Designing a minibinder against a Cupriavidus DUF596 domain-containing protein

The site on this DUF596 domain-containing protein from Cupriavidus posed a problem of mixed chemistry. Its helices and loops set oily side chains beside acidic ones and exposed backbone. Covering the oily parts risked stripping water from polar groups that would then need new partners. The starting point was a helical minibinder of 94 residues.

Target sequence: MFSKERAEEIAYLTEGMALDAVWMYVRQDYGKFEDSKNAFFWLLGRFLDSGVIKIGKRGNIIKGDSSDIVELFRRSFPLSEEELEEGTGLAIWFFSDSCPGGAVWIGENGEEEWT

Starting binder: MSEFARKVARIVELAERAMEEIEEAFKAGRSREKVRRLRREVGREARKLYREFPFEEIIEFLRFLFREGELSERARFALVLFKDMLYRLERERR

Computed backbone of the complex, before any changes:
Amino acid sequence: MFSKERAEEIAYLTEGMALDAVWMYVRQDYGKFEDSKNAFFWLLGRFLDSGVIKIGKRGNIIKGDSSDIVELFRRSFPLSEEELEEGTGLAIWFFSDSCPGGAVWIGENGEEEWT
Amino acid sequence: MSEFARKVARIVELAERAMEEIEEAFKAGRSREKVRRLRREVGREARKLYREFPFEEIIEFLRFLFREGELSERARFALVLFKDMLYRLERERR
């Protein structure tokens, strides 16, 4: 999986963006869809554990520990890159109702930035 | 090129520069305050376009650029940033 430094770099570069931006960096680093998917789940778990992100939907923070939230994503994640992108080259699934929720970035002072 | 297309291209260029500066700030170990200010600037320009043109028209044009354009990696991430801001605005309106 990612080094500590690379994981921190991705968080820095994507702060304030939706999870599709995180996916874009993960996809860039990994060659196969399944490898990218597994790396994304690992990275999401790390972001949740460290508290830099929470997951929110329709104004509500999703409850649960990091592994429970990651499992929501794992169960719902598209089975193919084509389904994830619908031919656009953009991971639009992250904005669909099938996605468990979006990134809520947590600042140093506890401020929330909803995506 | 139409006025609409020029405005979209300008916002994408602004987002691309913001991403470049964010990358440089990370390497230099600088604080996130400049990064947040740059993102707010991109967001302000996206909001202006959103008020002027239908959301679906803007999104379809971005999809066209992403799919048919020969984009650098930074330009691809710039499109993602701009798209994310447009989706945020659309959700707020609903």

All structures and outcomes here were computed, and none was tested at the bench. Each trial changed only the binder and was compared with the current lead, initially the starting design.

Trial 1. Phe26Ile and Phe66Asn replaced rings that lay against the target, Phe26 at Glu8, Glu9 and Tyr12, and Phe66 at Met24 and Leu90. This variant was predicted to bind far worse. It could not be placed reliably on the target, perhaps because both patches lost nonpolar cover.

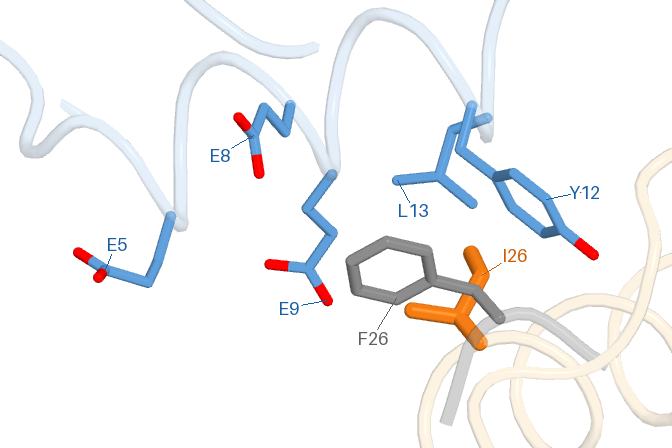
Phe26Ile near target Glu8, Glu9 and Tyr12, with the old side chain gray, the new one orange and target residues blue. Here and below, any dashes link polar atoms that lie close in one sampled model; the description keeps to bonds found in a majority of the models.

Trial 2. Ser31Met, Arg39Leu, Phe66His and Val80Asn came together. Ser31 had grazed target Tyr12, Arg39 had hydrogen-bonded to the target backbone at Leu13 and Glu15, and Phe66 and Val80 had covered target Met24. The predicted outcome was a large loss of binding. No trustworthy complex emerged, leaving the cause open.

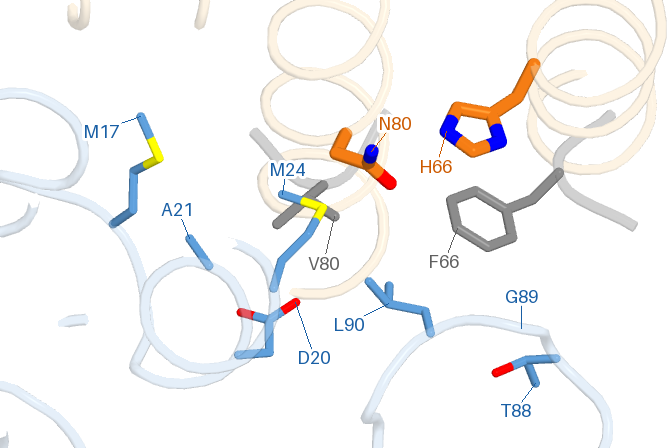
Val80Asn and Phe66His near target Ala21, Met24 and Leu90.

Trial 3. Arg39Phe replaced that backbone-binding arginine, and Phe77Leu a ring touching target Met24 and Tyr25. Predicted binding diminished. Leu77 kept its neighbours and Phe39 met target Gly16 and Met17, but binder Arg36 lost its salt bridges to target Glu15 and Glu108. Nonpolar contact apparently could not repay the lost polar bonds.

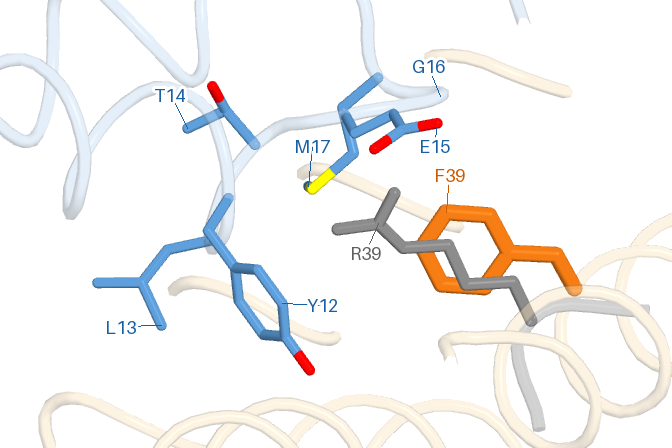
Arg39Phe near target Leu13, Glu15, Gly16 and Met17.

Trial 4. Ser31Val and Phe77Met were joined by Arg32Met and Lys83Arg, at residues that had formed salt bridges with target Glu15 and Asp20, respectively. Under these changes, modelled binding was far worse. The binder's placement was too uncertain to single out a cause.

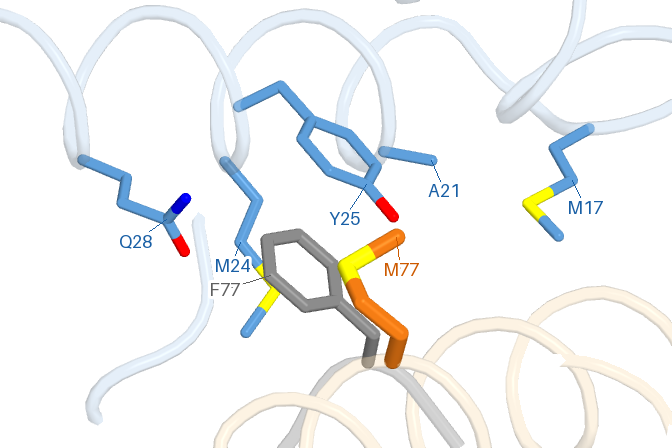
Phe77Met near target Met24 and Tyr25.

Trial 5. Glu16Thr altered a residue without a lasting target contact, and Arg32Lys one that engaged target Tyr12 and Glu15. The pair helped predicted binding and became the current lead. Lys32 kept the salt bridge but lost the hydrogen bond to the target's Tyr12 backbone, so the contacts did not explain the gain.

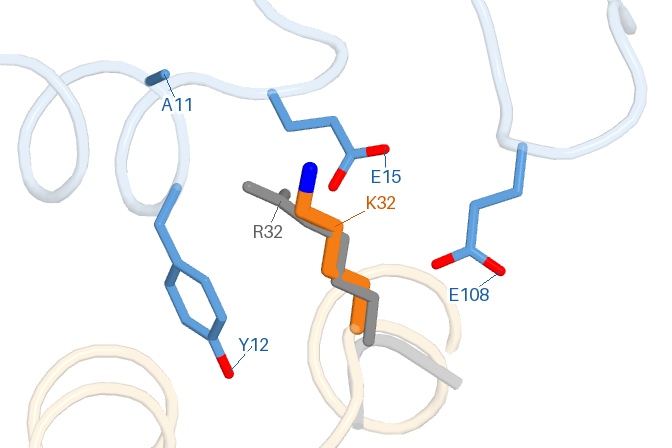
Arg32Lys near target Tyr12 and Glu15.

Trial 6. Phe66Met replaced the ring over target Met24, Gly89 and Leu90, and Arg91Glu a hydrogen-bond donor to the backbone of target Thr115. This variant was expected to bind worse. Met66 reached only target Leu90, and Glu91 found no stable partner. A carboxylate was probably ill suited to the target's acidic end.

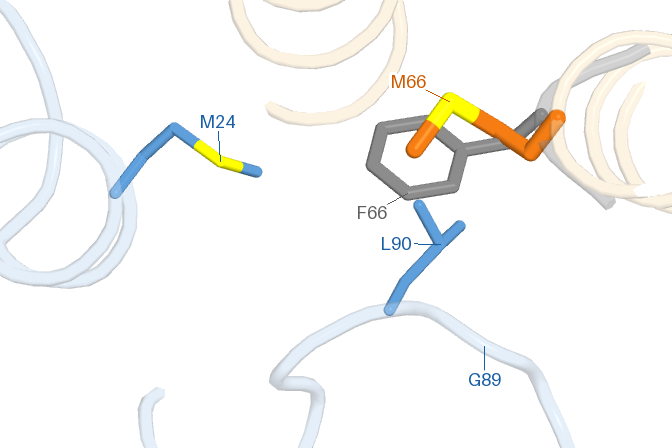
Phe66Met near target Met24, Gly89 and Leu90.

Trial 7. Phe77Ile accompanied Asp84Phe. Phe77 had touched target Met24 and Tyr25, while Asp84 had hydrogen-bonded to the backbone of target Ala18, close to the like charge of target Asp20. The computed outcome was a loss of binding. Ile77 kept its neighbours and Phe84 met target Met17, Ala18 and Thr115, but the lost hydrogen bond may have mattered more.

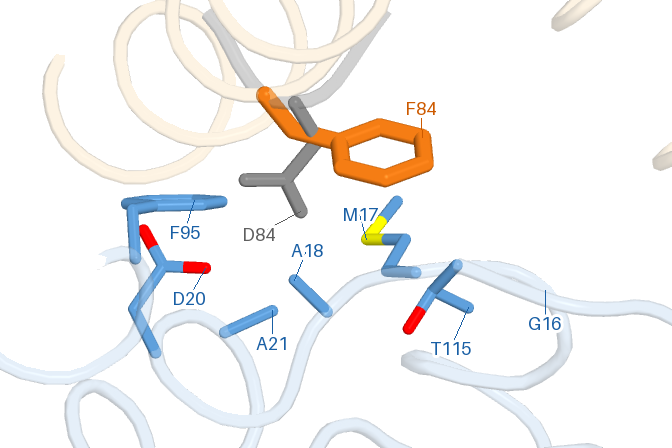
Asp84Phe near target Met17, Ala18, Asp20 and Thr115.

Trial 8. Tyr87Phe and Arg91Ile altered the residues that met target Phe95 and Thr115, respectively. Predicted binding was greatly diminished. Phe87 shifted to target Ile92, and Ile91 had no persistent contact. Either the displaced ring or the missing hydrogen bond could have been responsible.

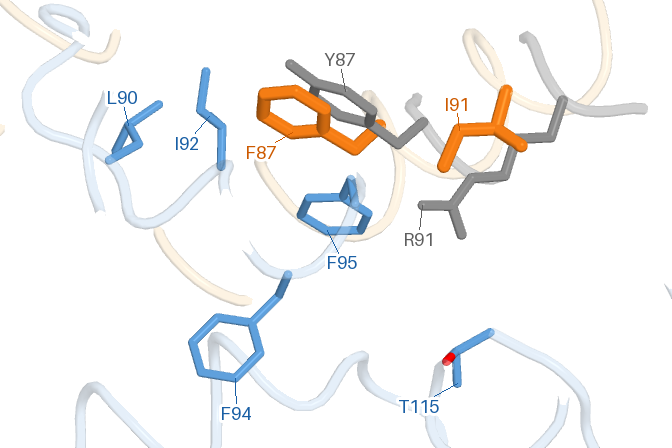
Tyr87Phe and Arg91Ile near target Ile92, Phe95 and Thr115.

Trial 9. Glu23Ile changed a neighbour of target Leu13, and Phe77Leu again replaced the ring at target Met24 and Tyr25. Under this pair, modelled binding was far worse. No dependable complex was obtained, so there were no contacts to interpret.

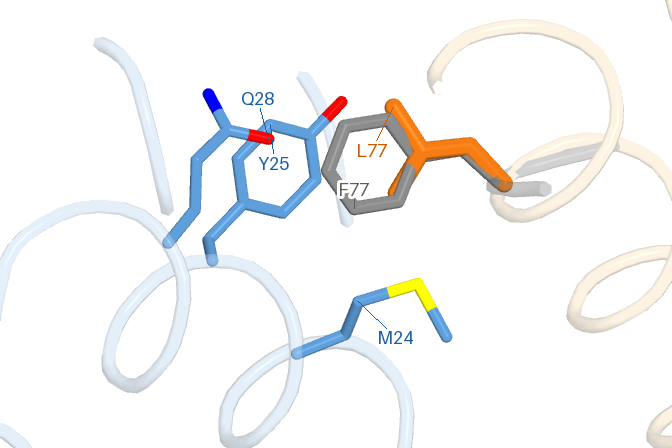
Phe77Leu near target Met24, Tyr25 and Gln28.

Trial 10. Phe26Trp, Arg63Ala, Glu73Asp and Asp84Asn were combined. On the target, Phe26 had touched Glu9 and Tyr12, while Arg63, Glu73 and Asp84 had hydrogen-bonded to Gly87, Gln28 and Ala18, respectively. The set helped predicted binding and became the current lead. Trp26 also reached target Glu8, though Ala63 and Asp73 gave up their hydrogen bonds. Asn84 kept its own and bonded to target Asp20 as well. Turning a repulsion into a hydrogen bond plausibly contributed, but no change was tested alone.

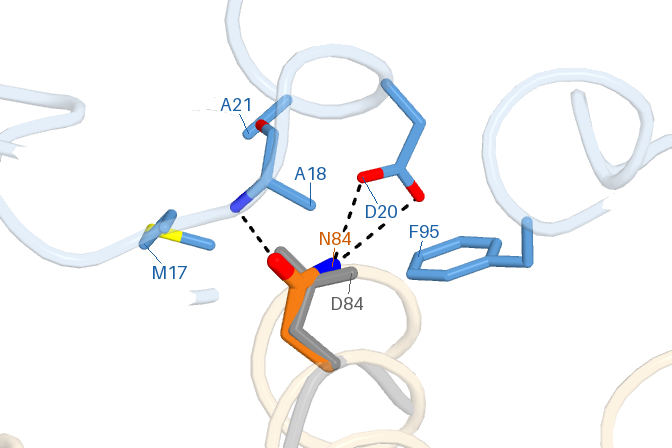
Asp84Asn near target Met17, Ala18 and Asp20.

Trial 11. Arg30Tyr, Arg67Lys, Asp73Asn and Lys83Val altered residues that met target Tyr12, Thr88, Gln28 and Asp20, respectively. This variant was predicted to bind about the same and was not kept. Tyr30 retained a bond made through its backbone, and Lys67 gained one to target Gly87. Val83 stayed against target Leu90 without the salt bridge, suggesting that the bridge was dispensable or its loss offset.

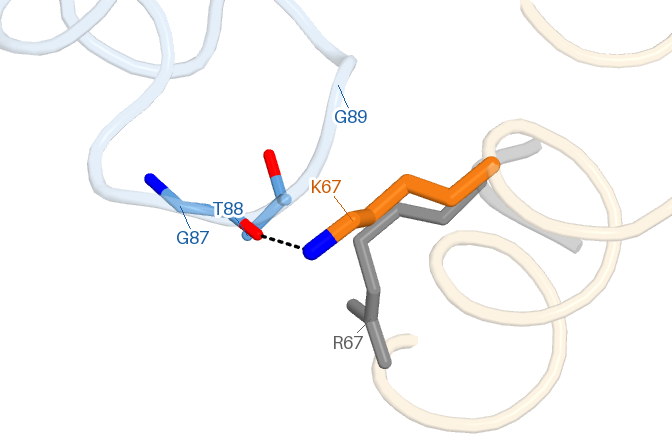
Arg67Lys near target Gly87 and Thr88.

Trial 12. Arg39Ile replaced a donor to the target's Glu15 backbone, and Arg76Asp a side chain resting on target Met24. The predicted outcome was a loss of binding. Ile39 no longer held the target, and Asp76 only skimmed it. Both changes removed long, positive side chains, which probably suited this acidic surface.

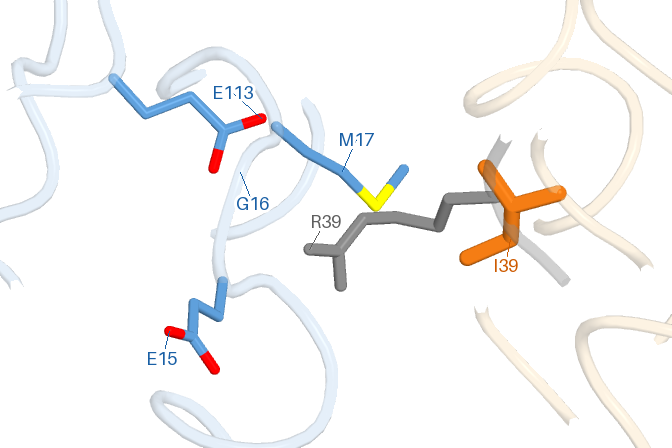
Arg39Ile near target Glu15, Gly16 and Met17.

Trial 13. Arg76Val altered the same neighbour of target Met24, and Lys83Arg the partner of target Asp20 and Leu90. Computed binding diminished. Arg83 kept both contacts, whereas Val76 hardly reached the methionine. As with aspartate, position 76 may have needed more length.

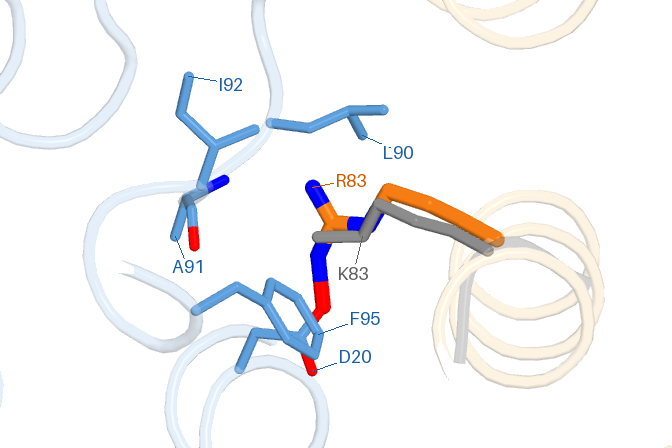
Lys83Arg near target Asp20 and Leu90.

Trial 14. Ile22Met, Arg36Glu, Ala63Thr and Asn84Ser came together. On the target, Ile22 had touched Leu13, Arg36 had paired with Glu15, Ala63 had met Thr88, and Asn84 had bonded to Ala18 and Asp20. Under these changes, predicted binding was worse. Met22 added target Tyr12 and Thr63 kept its contact, but Glu36 and Ser84 lost their polar bonds, the likeliest costs.

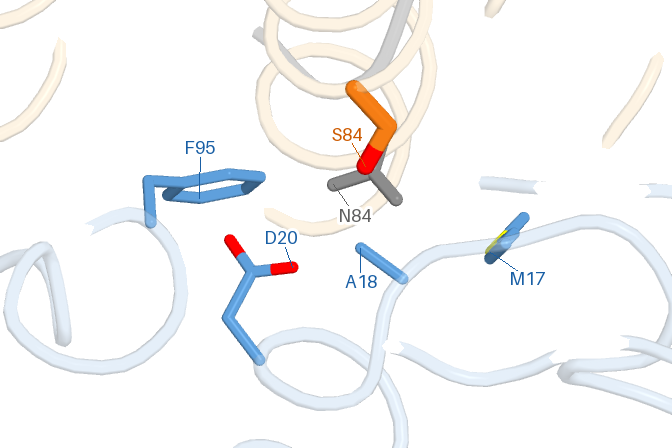
Asn84Ser near target Met17, Ala18 and Asp20.

Trial 15. Glu23Val, Arg30Leu, Phe66Ile and Tyr87Lys altered residues beside target Leu13, Tyr12, Met24 and Phe95, respectively. The set hurt modelled binding severely. Ile66 lost target Met24, but most contacts survived, and they did not explain so large a drop.

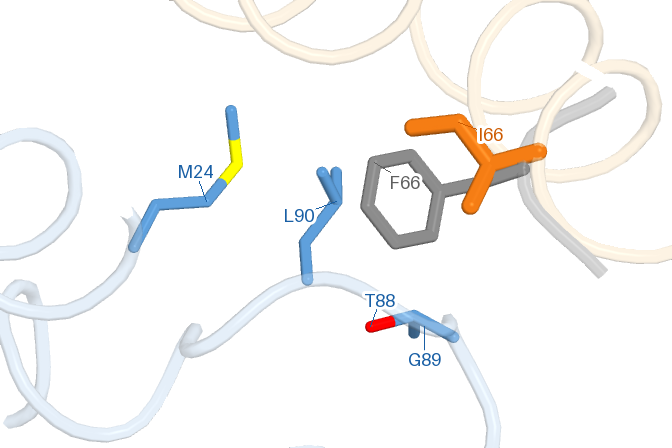
Phe66Ile near target Met24, Gly89 and Leu90.

Trial 16. Phe66Met and Phe77Ala replaced the rings flanking target Met24. This variant was predicted to bind better and became the current lead. Met66 held target Gly89 and Leu90, and Ala77 touched only target Met24. Binder Asp73 and Lys83 gained contact with target Gln28 and Phe95, respectively, so less bulk may have let the helices settle closer. Phe66Met had also appeared in trial 6, hinting that Arg91Glu caused that loss.

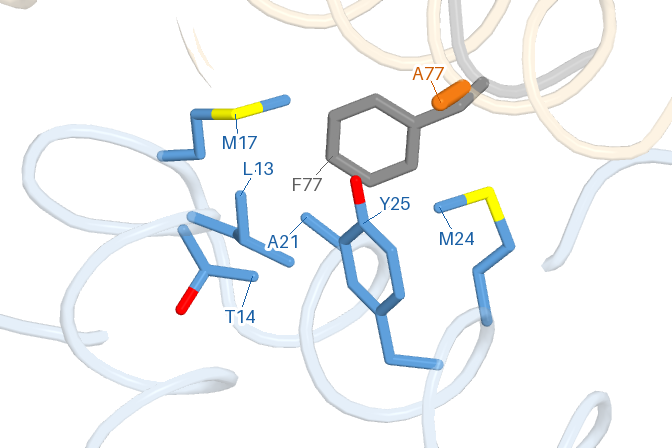
Phe77Ala near target Ala21, Met24 and Tyr25.

Trial 17. Val35Ala trimmed a neighbour of target Tyr12, and Lys83Leu replaced a residue that paired with target Asp20 and touched target Leu90 and Phe95. The computed outcome was a gain in binding, making this the current lead. Ala35 still met the tyrosine, and Leu83 kept the nonpolar contacts without the salt bridge. Leucine probably suited that oily patch, although Ala35 may have contributed.

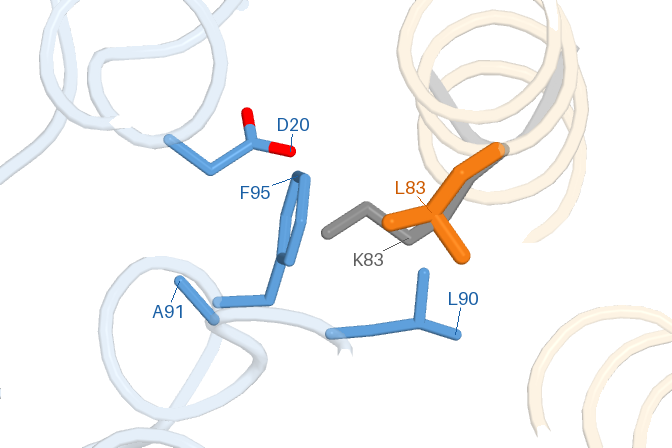
Lys83Leu near target Asp20, Leu90 and Phe95.

Trial 18. Lys32Pro replaced a partner of target Tyr12 and Glu15, and Val80Lys a side chain covering target Ala21 and Met24. Predicted binding diminished. Lys80 gained a salt bridge to target Asp20 but left target Ala21, while Pro32 lost target Glu15. Binder Ser31 and Arg39 also lost hydrogen bonds, perhaps because proline disturbed the start of its helix.

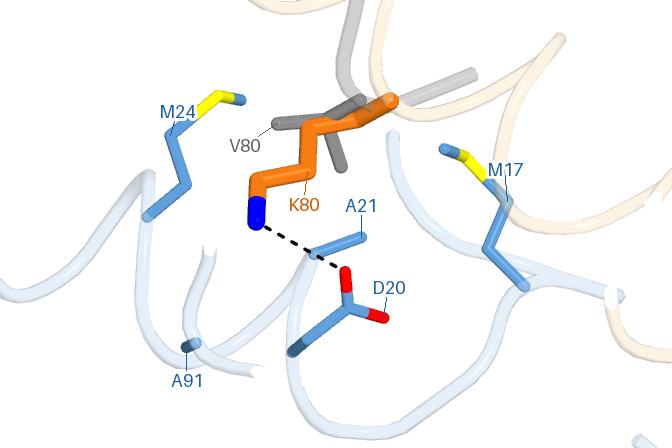
Val80Lys near target Asp20, Ala21 and Met24.

The best design came from trial 17. It carried Glu16Thr, Phe26Trp, Arg32Lys, Val35Ala, Arg63Ala, Phe66Met, Glu73Asp, Phe77Ala, Lys83Leu and Asp84Asn, and was predicted to bind far better than the start, with a confidently modelled interface.

Final binder: MSEFARKVARIVELATRAMEEIEEAWKAGRSKEKARRLRREVGREARKLYREFPFEEIIEFLAFLMREGELSDRARAALVLFLNMLYRLERERR

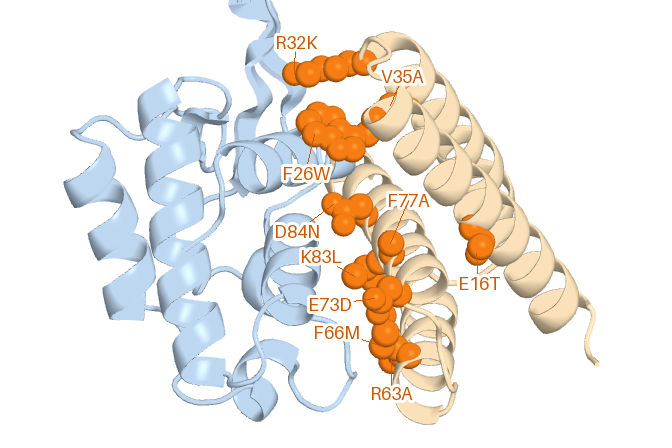
The final complex, with the target pale blue, the binder pale orange and side chains that differ from the start as orange spheres.

Since changes always came in groups, the lessons were inferences. The predictions favored positive side chains at binder positions 32, 36 and 39 around target Glu15, and arginines at 88 and 91 for target Glu113 and the nearby backbone. They favored a neutral amide at binder 84, able to bond to both target Ala18 and Asp20.

For the oily patches, they favored a large ring at binder 26 against target Tyr12, tyrosine at 87 against target Phe95, and methionine at 66 and leucine at 83 around target Leu90. Target Met24 was best served by binder Ala77, Val80 and the long Arg76. The choices to avoid, on these predictions, were nonpolar replacements for binder Arg39, acids at 36, 76 or 91, polar residues at 80, and proline at 32.